Mutations in a minibinder against lipoprotein NlpI

The target was lipoprotein NlpI from Enterobacteriaceae.

Target sequence: MPEVFNYLGIYLTQAGNFDAAYEAFDSVLELDPTYNYAHLNRGIALYYGGRAKLAQDDLLAFYQDDPNDPFRSLWLYIAERKLDEKRALEALRERLNKSDKEQWGWNIVEFYLGDISEKELMTRLKQTQRITPRSLSISVKPTSI

Starting binder sequence: MDEIDLDIIYIIVKSYLDNNPNSPEALEALEKAYKEVKSGKKSSKEFFRFVFYIFAEIINYIL

Predicted complex (target, then binder):
């Protein structure tokens, strides 16, 4: 059952036992190579464990399975920033440009690219009602920081 | 982990919880944790551990 190893990997990541977490996620993908959320989970664990280049490989694989999902692009961007922020911004813009731009989350990408201000982002998010009233307190900063 | 990474992670997890009807308790916990890390009451390490646990629990039921 790949789900069992996936939960084990999550638990081990939370406990800070990163080497064992990677082994658990390896087992998920060995049992089911199409378990794409294991790429996300292993990628996040690798990022948190200080292995940003390996995290990028996993998060890229996860992104490639649904390149129109802006949140997969944002996960990948976090890892890429640790490696080279200028190249990360270039890659983020390329992913936006190749996307169908249908999902509201691309507005967040535009903000981090510096194309729109924080005020404009908040205005767009209110208009789409994609964030609950509690989320209106979100502090989001431009990419120039 | 810098402040930009924290904000991006928060937005991603928040958007997932907003779209999952089974997680009103998780939304409250996320908002509390985010406020605590921004005020310095919680470390970024503690915030990431908490967010990862919630995110992974919710995501796995979507699969």

Nothing was measured in the laboratory; all structures and effects on binding were computed predictions.

With S15->D, in helix 1 of the binder, predicted binding came out weaker than for the starting design, which served as the incumbent. The serine had rested against target F71, whereas the mutant could not be placed on the target with confidence. Aspartate is larger than serine and carries a charge, and either property may have been unwelcome beside an aromatic ring. The mutation was not kept.

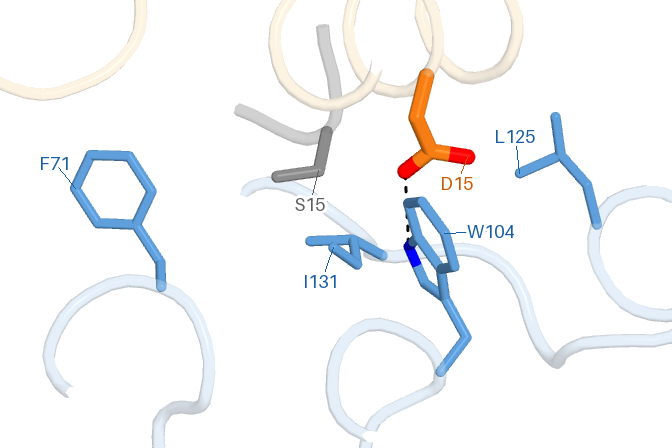
Binder S15->D with target F71, W104, L125 and I131, showing the old side chain in gray, the new one in orange and the target residues in blue. These views use one predicted model apiece and draw its polar contacts as dashes; the text counts only contacts that most of the models share.

The S15->Q mutant was predicted to bind far more loosely than the incumbent. No reliable complex emerged to show what became of the contact with target F71. Glutamine is neutral yet fared worse than aspartate, so charge alone could not explain both results. Limited room was the likelier cause, and the small serine was retained.

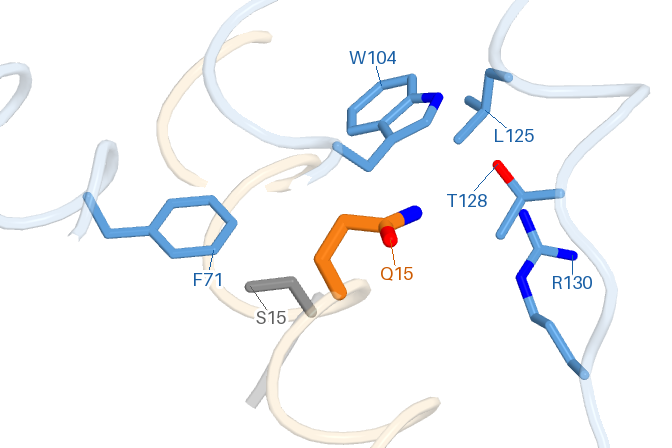
Binder S15->Q with target F71, W104, L125, T128 and R130.

R49->H, in helix 3, was expected to leave binding about as it was. The arginine had hydrogen-bonded to the backbone of target Q14 and A15 and leaned on Q14, while the histidine packed against target Y48 instead. Elsewhere, binder D5 and I9 lost contact with target I78, and binder I8 with target L74. The new ring contact may have offset these losses, but it brought no clear advantage and the incumbent stood.

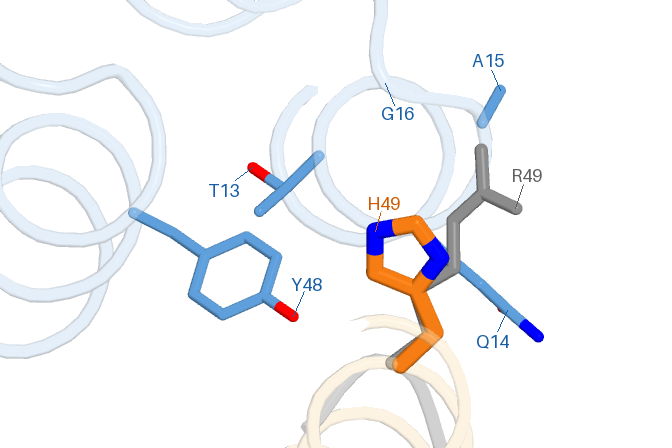
Binder R49->H with target T13, Q14, A15, G16 and Y48.

I8->N, in helix 1, was a large loss for predicted binding. The isoleucine had sat among target L74, Y77, I78 and Y112, and the mutant had no well-defined binding mode. An amide in this largely hydrophobic pocket would probably give up hydrogen bonds to water without finding adequate replacements. The mutation was discarded.

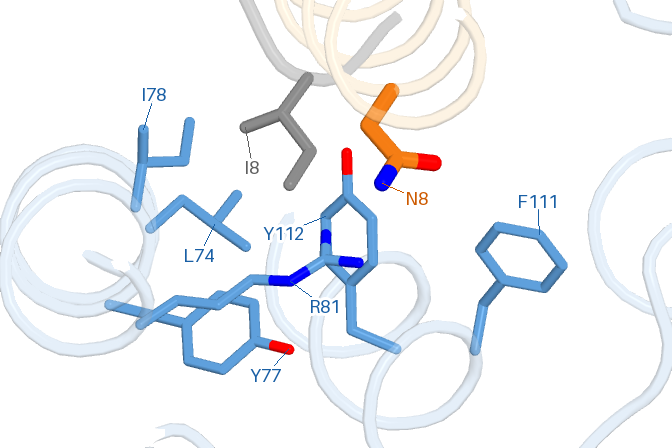
Binder I8->N with target L74, Y77, I78, R81, F111 and Y112.

According to the prediction, I8->V left the binder holding the target much less tightly. Valine preserves the hydrophobic, branched character of isoleucine and is only one carbon smaller, yet the mutant could not be docked convincingly. Together with the asparagine result, this suggested that the pocket at target L74, Y77, I78 and Y112 needed a nonpolar side chain large enough to fill it. Binder I8 stayed.

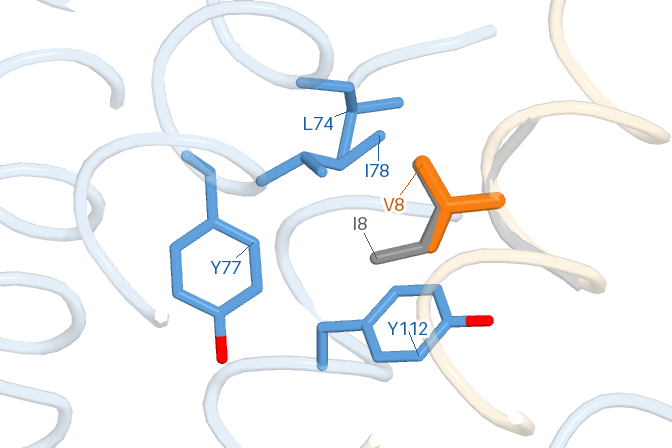
Binder I8->V, laid onto the earlier design's pose, with target L74, Y77, I78 and Y112.

With E57->Y, in helix 3, computed binding came out far weaker than for the incumbent. The glutamate had lain against target Y7. Two tyrosines can stack, but the mutant's placement was too uncertain to support any such contact. A rigid ring may have fitted poorly where a flexible, charged chain had been accommodated, and the glutamate was kept.

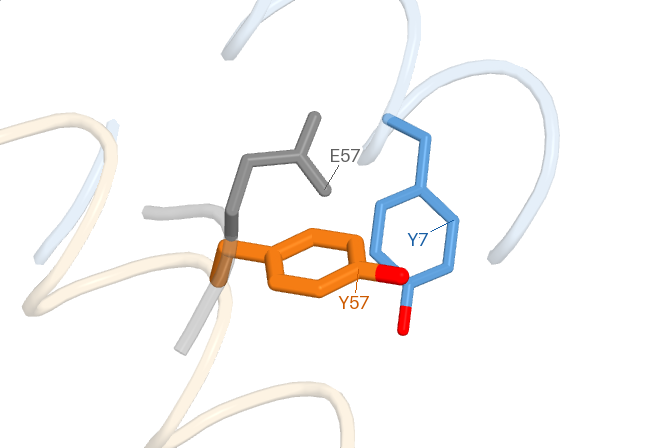
Binder E57->Y with target Y7.

The N60->A mutant was modelled as a much looser binder than the incumbent. The asparagine, near the end of helix 3, had formed a hydrogen bond with target N6, which the methyl group of alanine cannot do. No trustworthy complex was obtained, consistent with this polar contact helping to secure the end of the helix. The mutation was dropped.

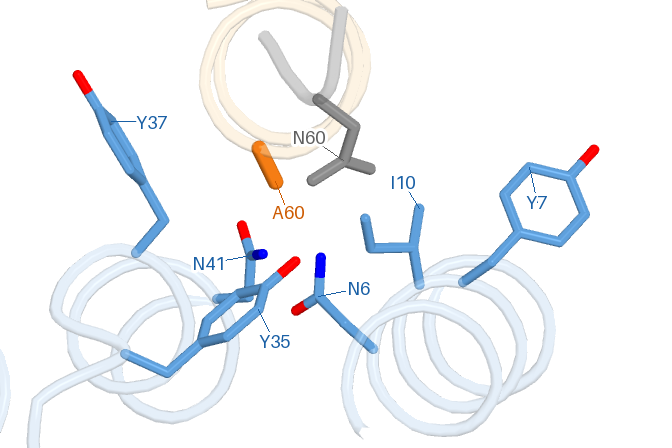
Binder N60->A with target N6, Y7, I10, Y35, Y37 and N41.

D7->Y, in helix 1, was expected to weaken binding. The aspartate had only grazed target Y112 and S139, so there was little direct contact to lose. The mutant's position on the target was unresolved, but the bulk of the incoming ring was a plausible difficulty at this edge of the interface. The incumbent was unchanged.

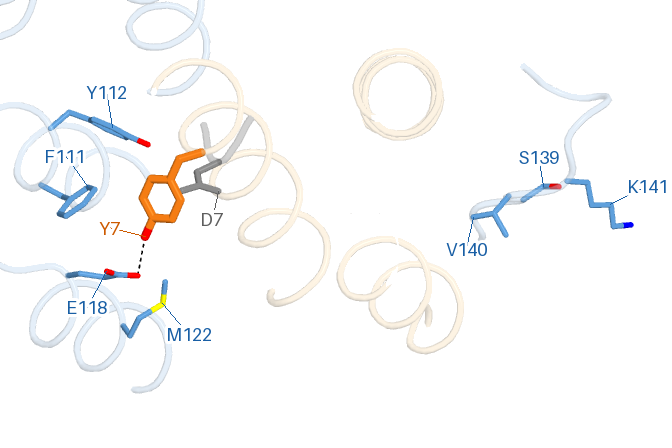
Binder D7->Y with target F111, Y112, S139, V140 and K141.

N60->E was a large predicted loss for binding, and it gave no dependable structure of the complex. Glutamate is polar, but it is longer than asparagine, is charged and lacks the amide's hydrogen-bond donor. Since alanine had also fared badly, the contact with target N6 appeared to depend on a neutral amide of suitable reach. Binder N60 was retained.

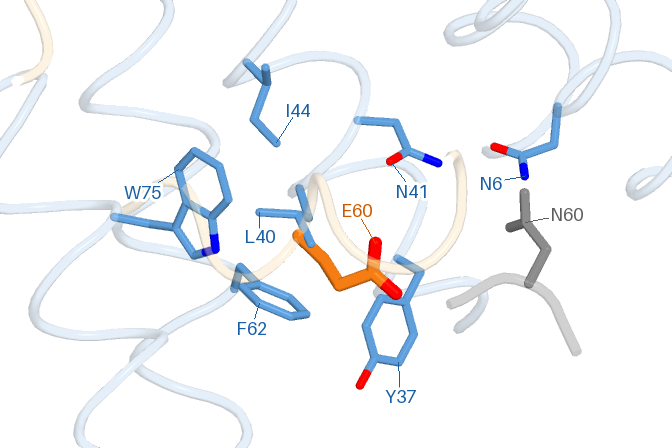
Binder N60->E, laid onto the earlier design's pose, with target N6, Y37, L40 and N41.

As modelled, A56->E left the binder attached far less tightly. This helix 3 alanine had packed against target I10, and the mutant found no settled arrangement on the target. Alanine lets a helix approach a hydrophobic surface closely, so a long carboxylate side chain probably introduced both crowding and a poorly solvated charge. The mutation was rejected.

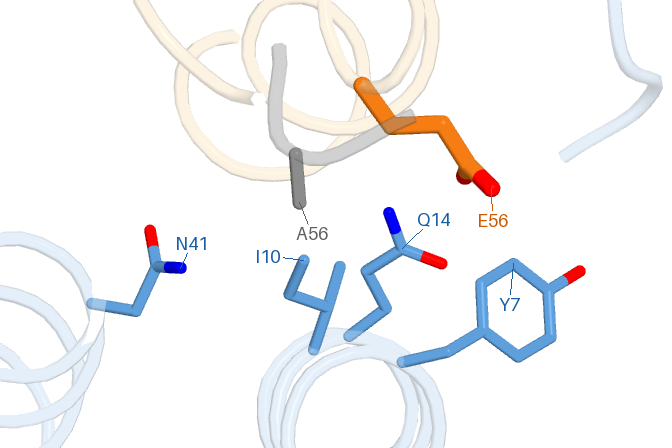
Binder A56->E with target Y7, I10, Q14 and N41.

With R49->W, predicted binding came out much weaker than for the incumbent. Tryptophan was unlikely to reproduce the arginine's hydrogen bonds to the backbone of target Q14 and A15, but histidine had given those up at little cost. The size of the indole ring was therefore the better explanation, although no reliable complex was available to confirm it. The arginine remained.

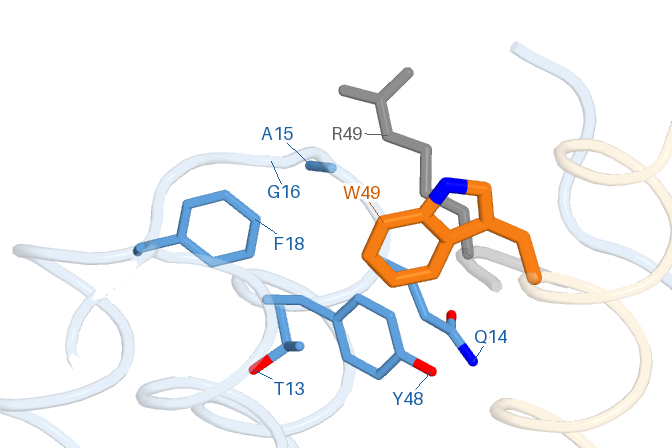
Binder R49->W with target T13, Q14, A15, G16, F18 and Y48.

The E31->W mutant, altered in helix 2, was computed to bind far more loosely than the incumbent. The glutamate had merely brushed target R134, and the mutant could not be positioned with any certainty. A lost attraction between opposite charges may have contributed, but so marginal a contact did not explain the size of the effect. The mutation was not carried forward.

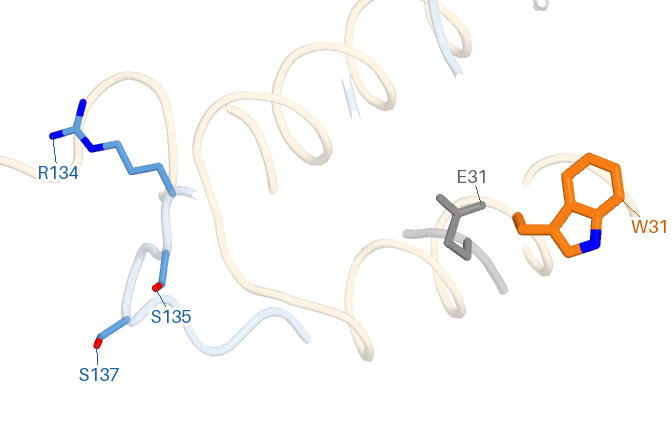
Binder E31->W with target R134, S135 and S137.

E3->G, at the start of helix 1, was expected to weaken binding greatly. The glutamate had made no persistent contact with the target and the mutant had no clear binding mode, so the contacts offered no explanation. Glycine generally destabilizes helices and might have loosened the segment carrying binder I4 and D5. The incumbent again stood.

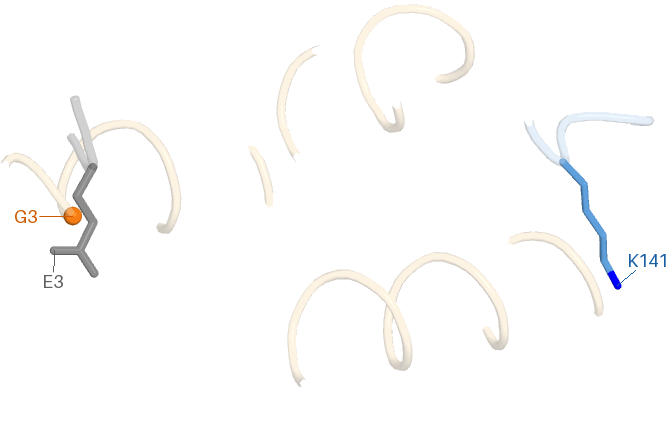
Binder E3->G with target K141.

F48->V, in helix 3, was a loss for modelled binding. The phenylalanine had packed against target I44 and Y48, and the mutant's placement was uncertain. Valine is also hydrophobic, but it probably lacked the reach and flat surface needed to cover both residues, and it is less at home in a helix. The phenylalanine was kept.

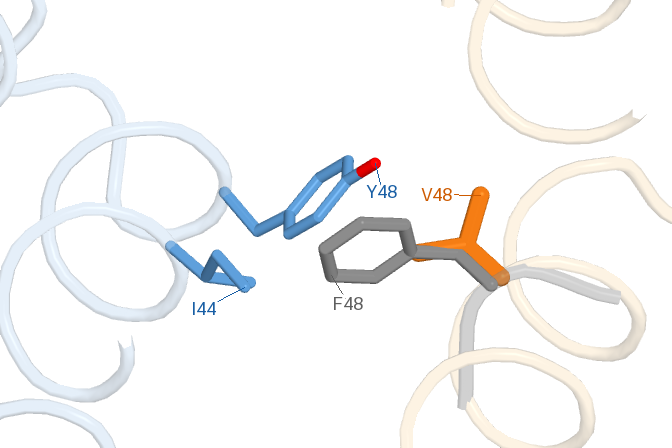
Binder F48->V with target I44 and Y48.

In the prediction, F55->I in helix 3 left the binder holding the target far more tightly. The phenylalanine had touched target L40, I44 and W75, of which the isoleucine kept only W75. New contacts appeared elsewhere: binder Y16 packed against target F71 and hydrogen-bonded to target W75, and binder N60 gained a hydrogen bond to target N41. Meanwhile, binder Y53 lost its contact with target Q14, and binder I59 its contact with target Y37. The smaller side chain may have let both helices settle into a better fit, outweighing the packing that was given up. This mutant became the incumbent.

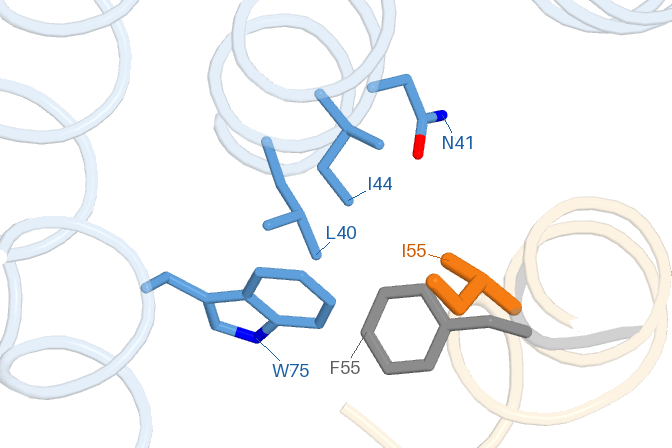
Binder F55->I with target L40, N41, I44 and W75.

With I12->A added in helix 1, computed binding came out far weaker than for the new incumbent. The isoleucine had nestled among target F71, L74 and W75, and without it no convincing complex formed. Cutting it back to a methyl group presumably left this hydrophobic patch underfilled. The design carrying F55->I alone was retained.

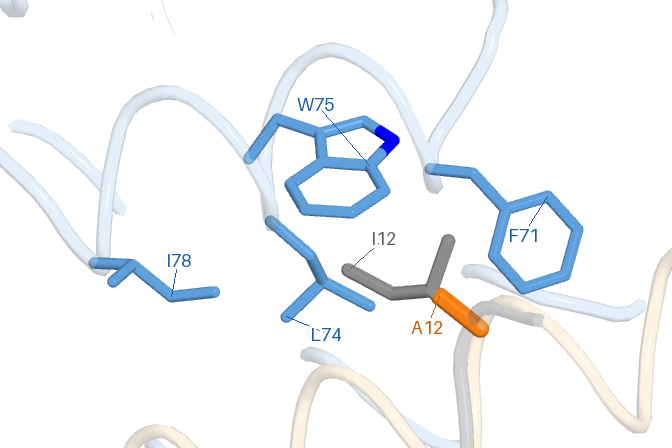
Binder I12->A, laid onto the earlier design's pose, with target F71, L74, W75 and I78.

The D7->Q mutant was predicted to bind more tightly than the incumbent. In the F55->I background, this helix 1 aspartate had rested on target V140. Glutamine preserved that contact and added a hydrogen bond to target Y112. Binder Y16 also gained packing against target W75, as did binder R49 against target Q14, while binder F52 lost contact with target N41. Tyrosine had removed the same charge without benefit, albeit in the starting background, so the gain probably reflected the reach and flexibility of the amide side chain. The mutation was kept.

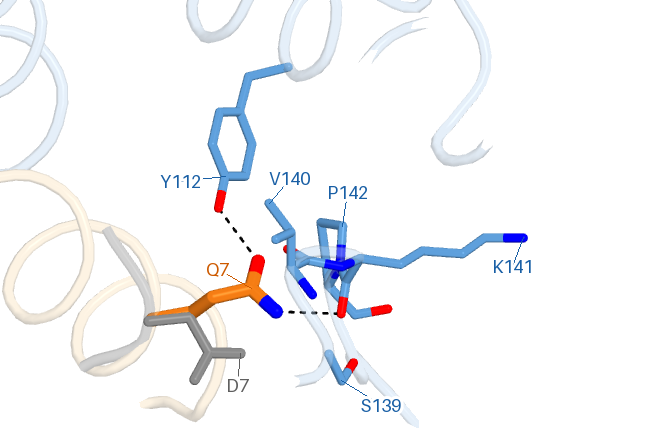
Binder D7->Q with target Y112, S139, V140, K141 and P142.

The best design overall carried D7->Q + F55->I. It had a confidently modelled interface and was predicted to bind far better than the starting design.

Final binder sequence: MDEIDLQIIYIIVKSYLDNNPNSPEALEALEKAYKEVKSGKKSSKEFFRFVFYIIAEIINYIL

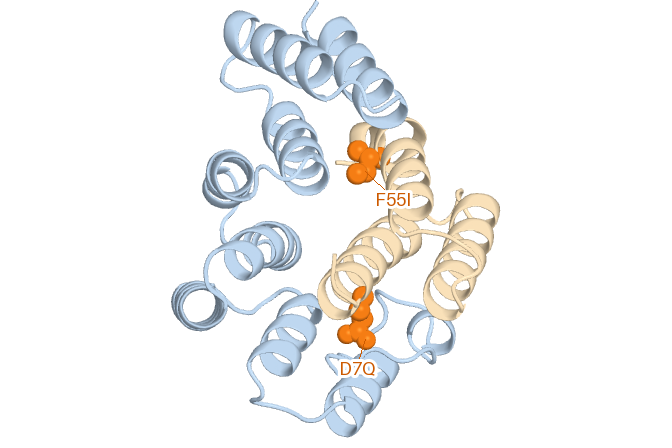
The whole final complex, with the target in pale blue, the binder in pale orange and the side chains changed by D7->Q + F55->I as orange spheres.

Taken together, the predictions favored a binder that met NlpI with hydrophobic faces on helices 1 and 3, bordered by polar contacts. On helix 1, they favored full-sized aliphatic side chains at binder I8, against target L74, Y77, I78 and Y112, and at binder I12, against target F71, L74 and W75. A small serine suited position 15, and a flexible amide at position 7 reached target Y112. Binder D2 and D5 formed salt bridges in the basic patch at target R81 and K82, binder I9, I11 and F52 supplied further packing, and binder Y16 engaged target F71 and W75, although none of these binder positions was tested by mutation.

On helix 3, the predictions favored an aromatic ring at position 48 against target I44 and Y48, a small residue at position 56 against target I10, and asparagine at position 60 for hydrogen bonds to target N6 and N41. Isoleucine was preferred to phenylalanine at position 55, apparently for the fit it allowed elsewhere, since it was not itself among the final design's main contacts. Position 49 accepted arginine or histidine. The predictions disfavored shrinking binder I8, I12 or F48, enlarging S15 or A56, replacing N60 with alanine or glutamate, placing glycine at position 3, and introducing large aromatic side chains at positions 7, 31, 49 or 57.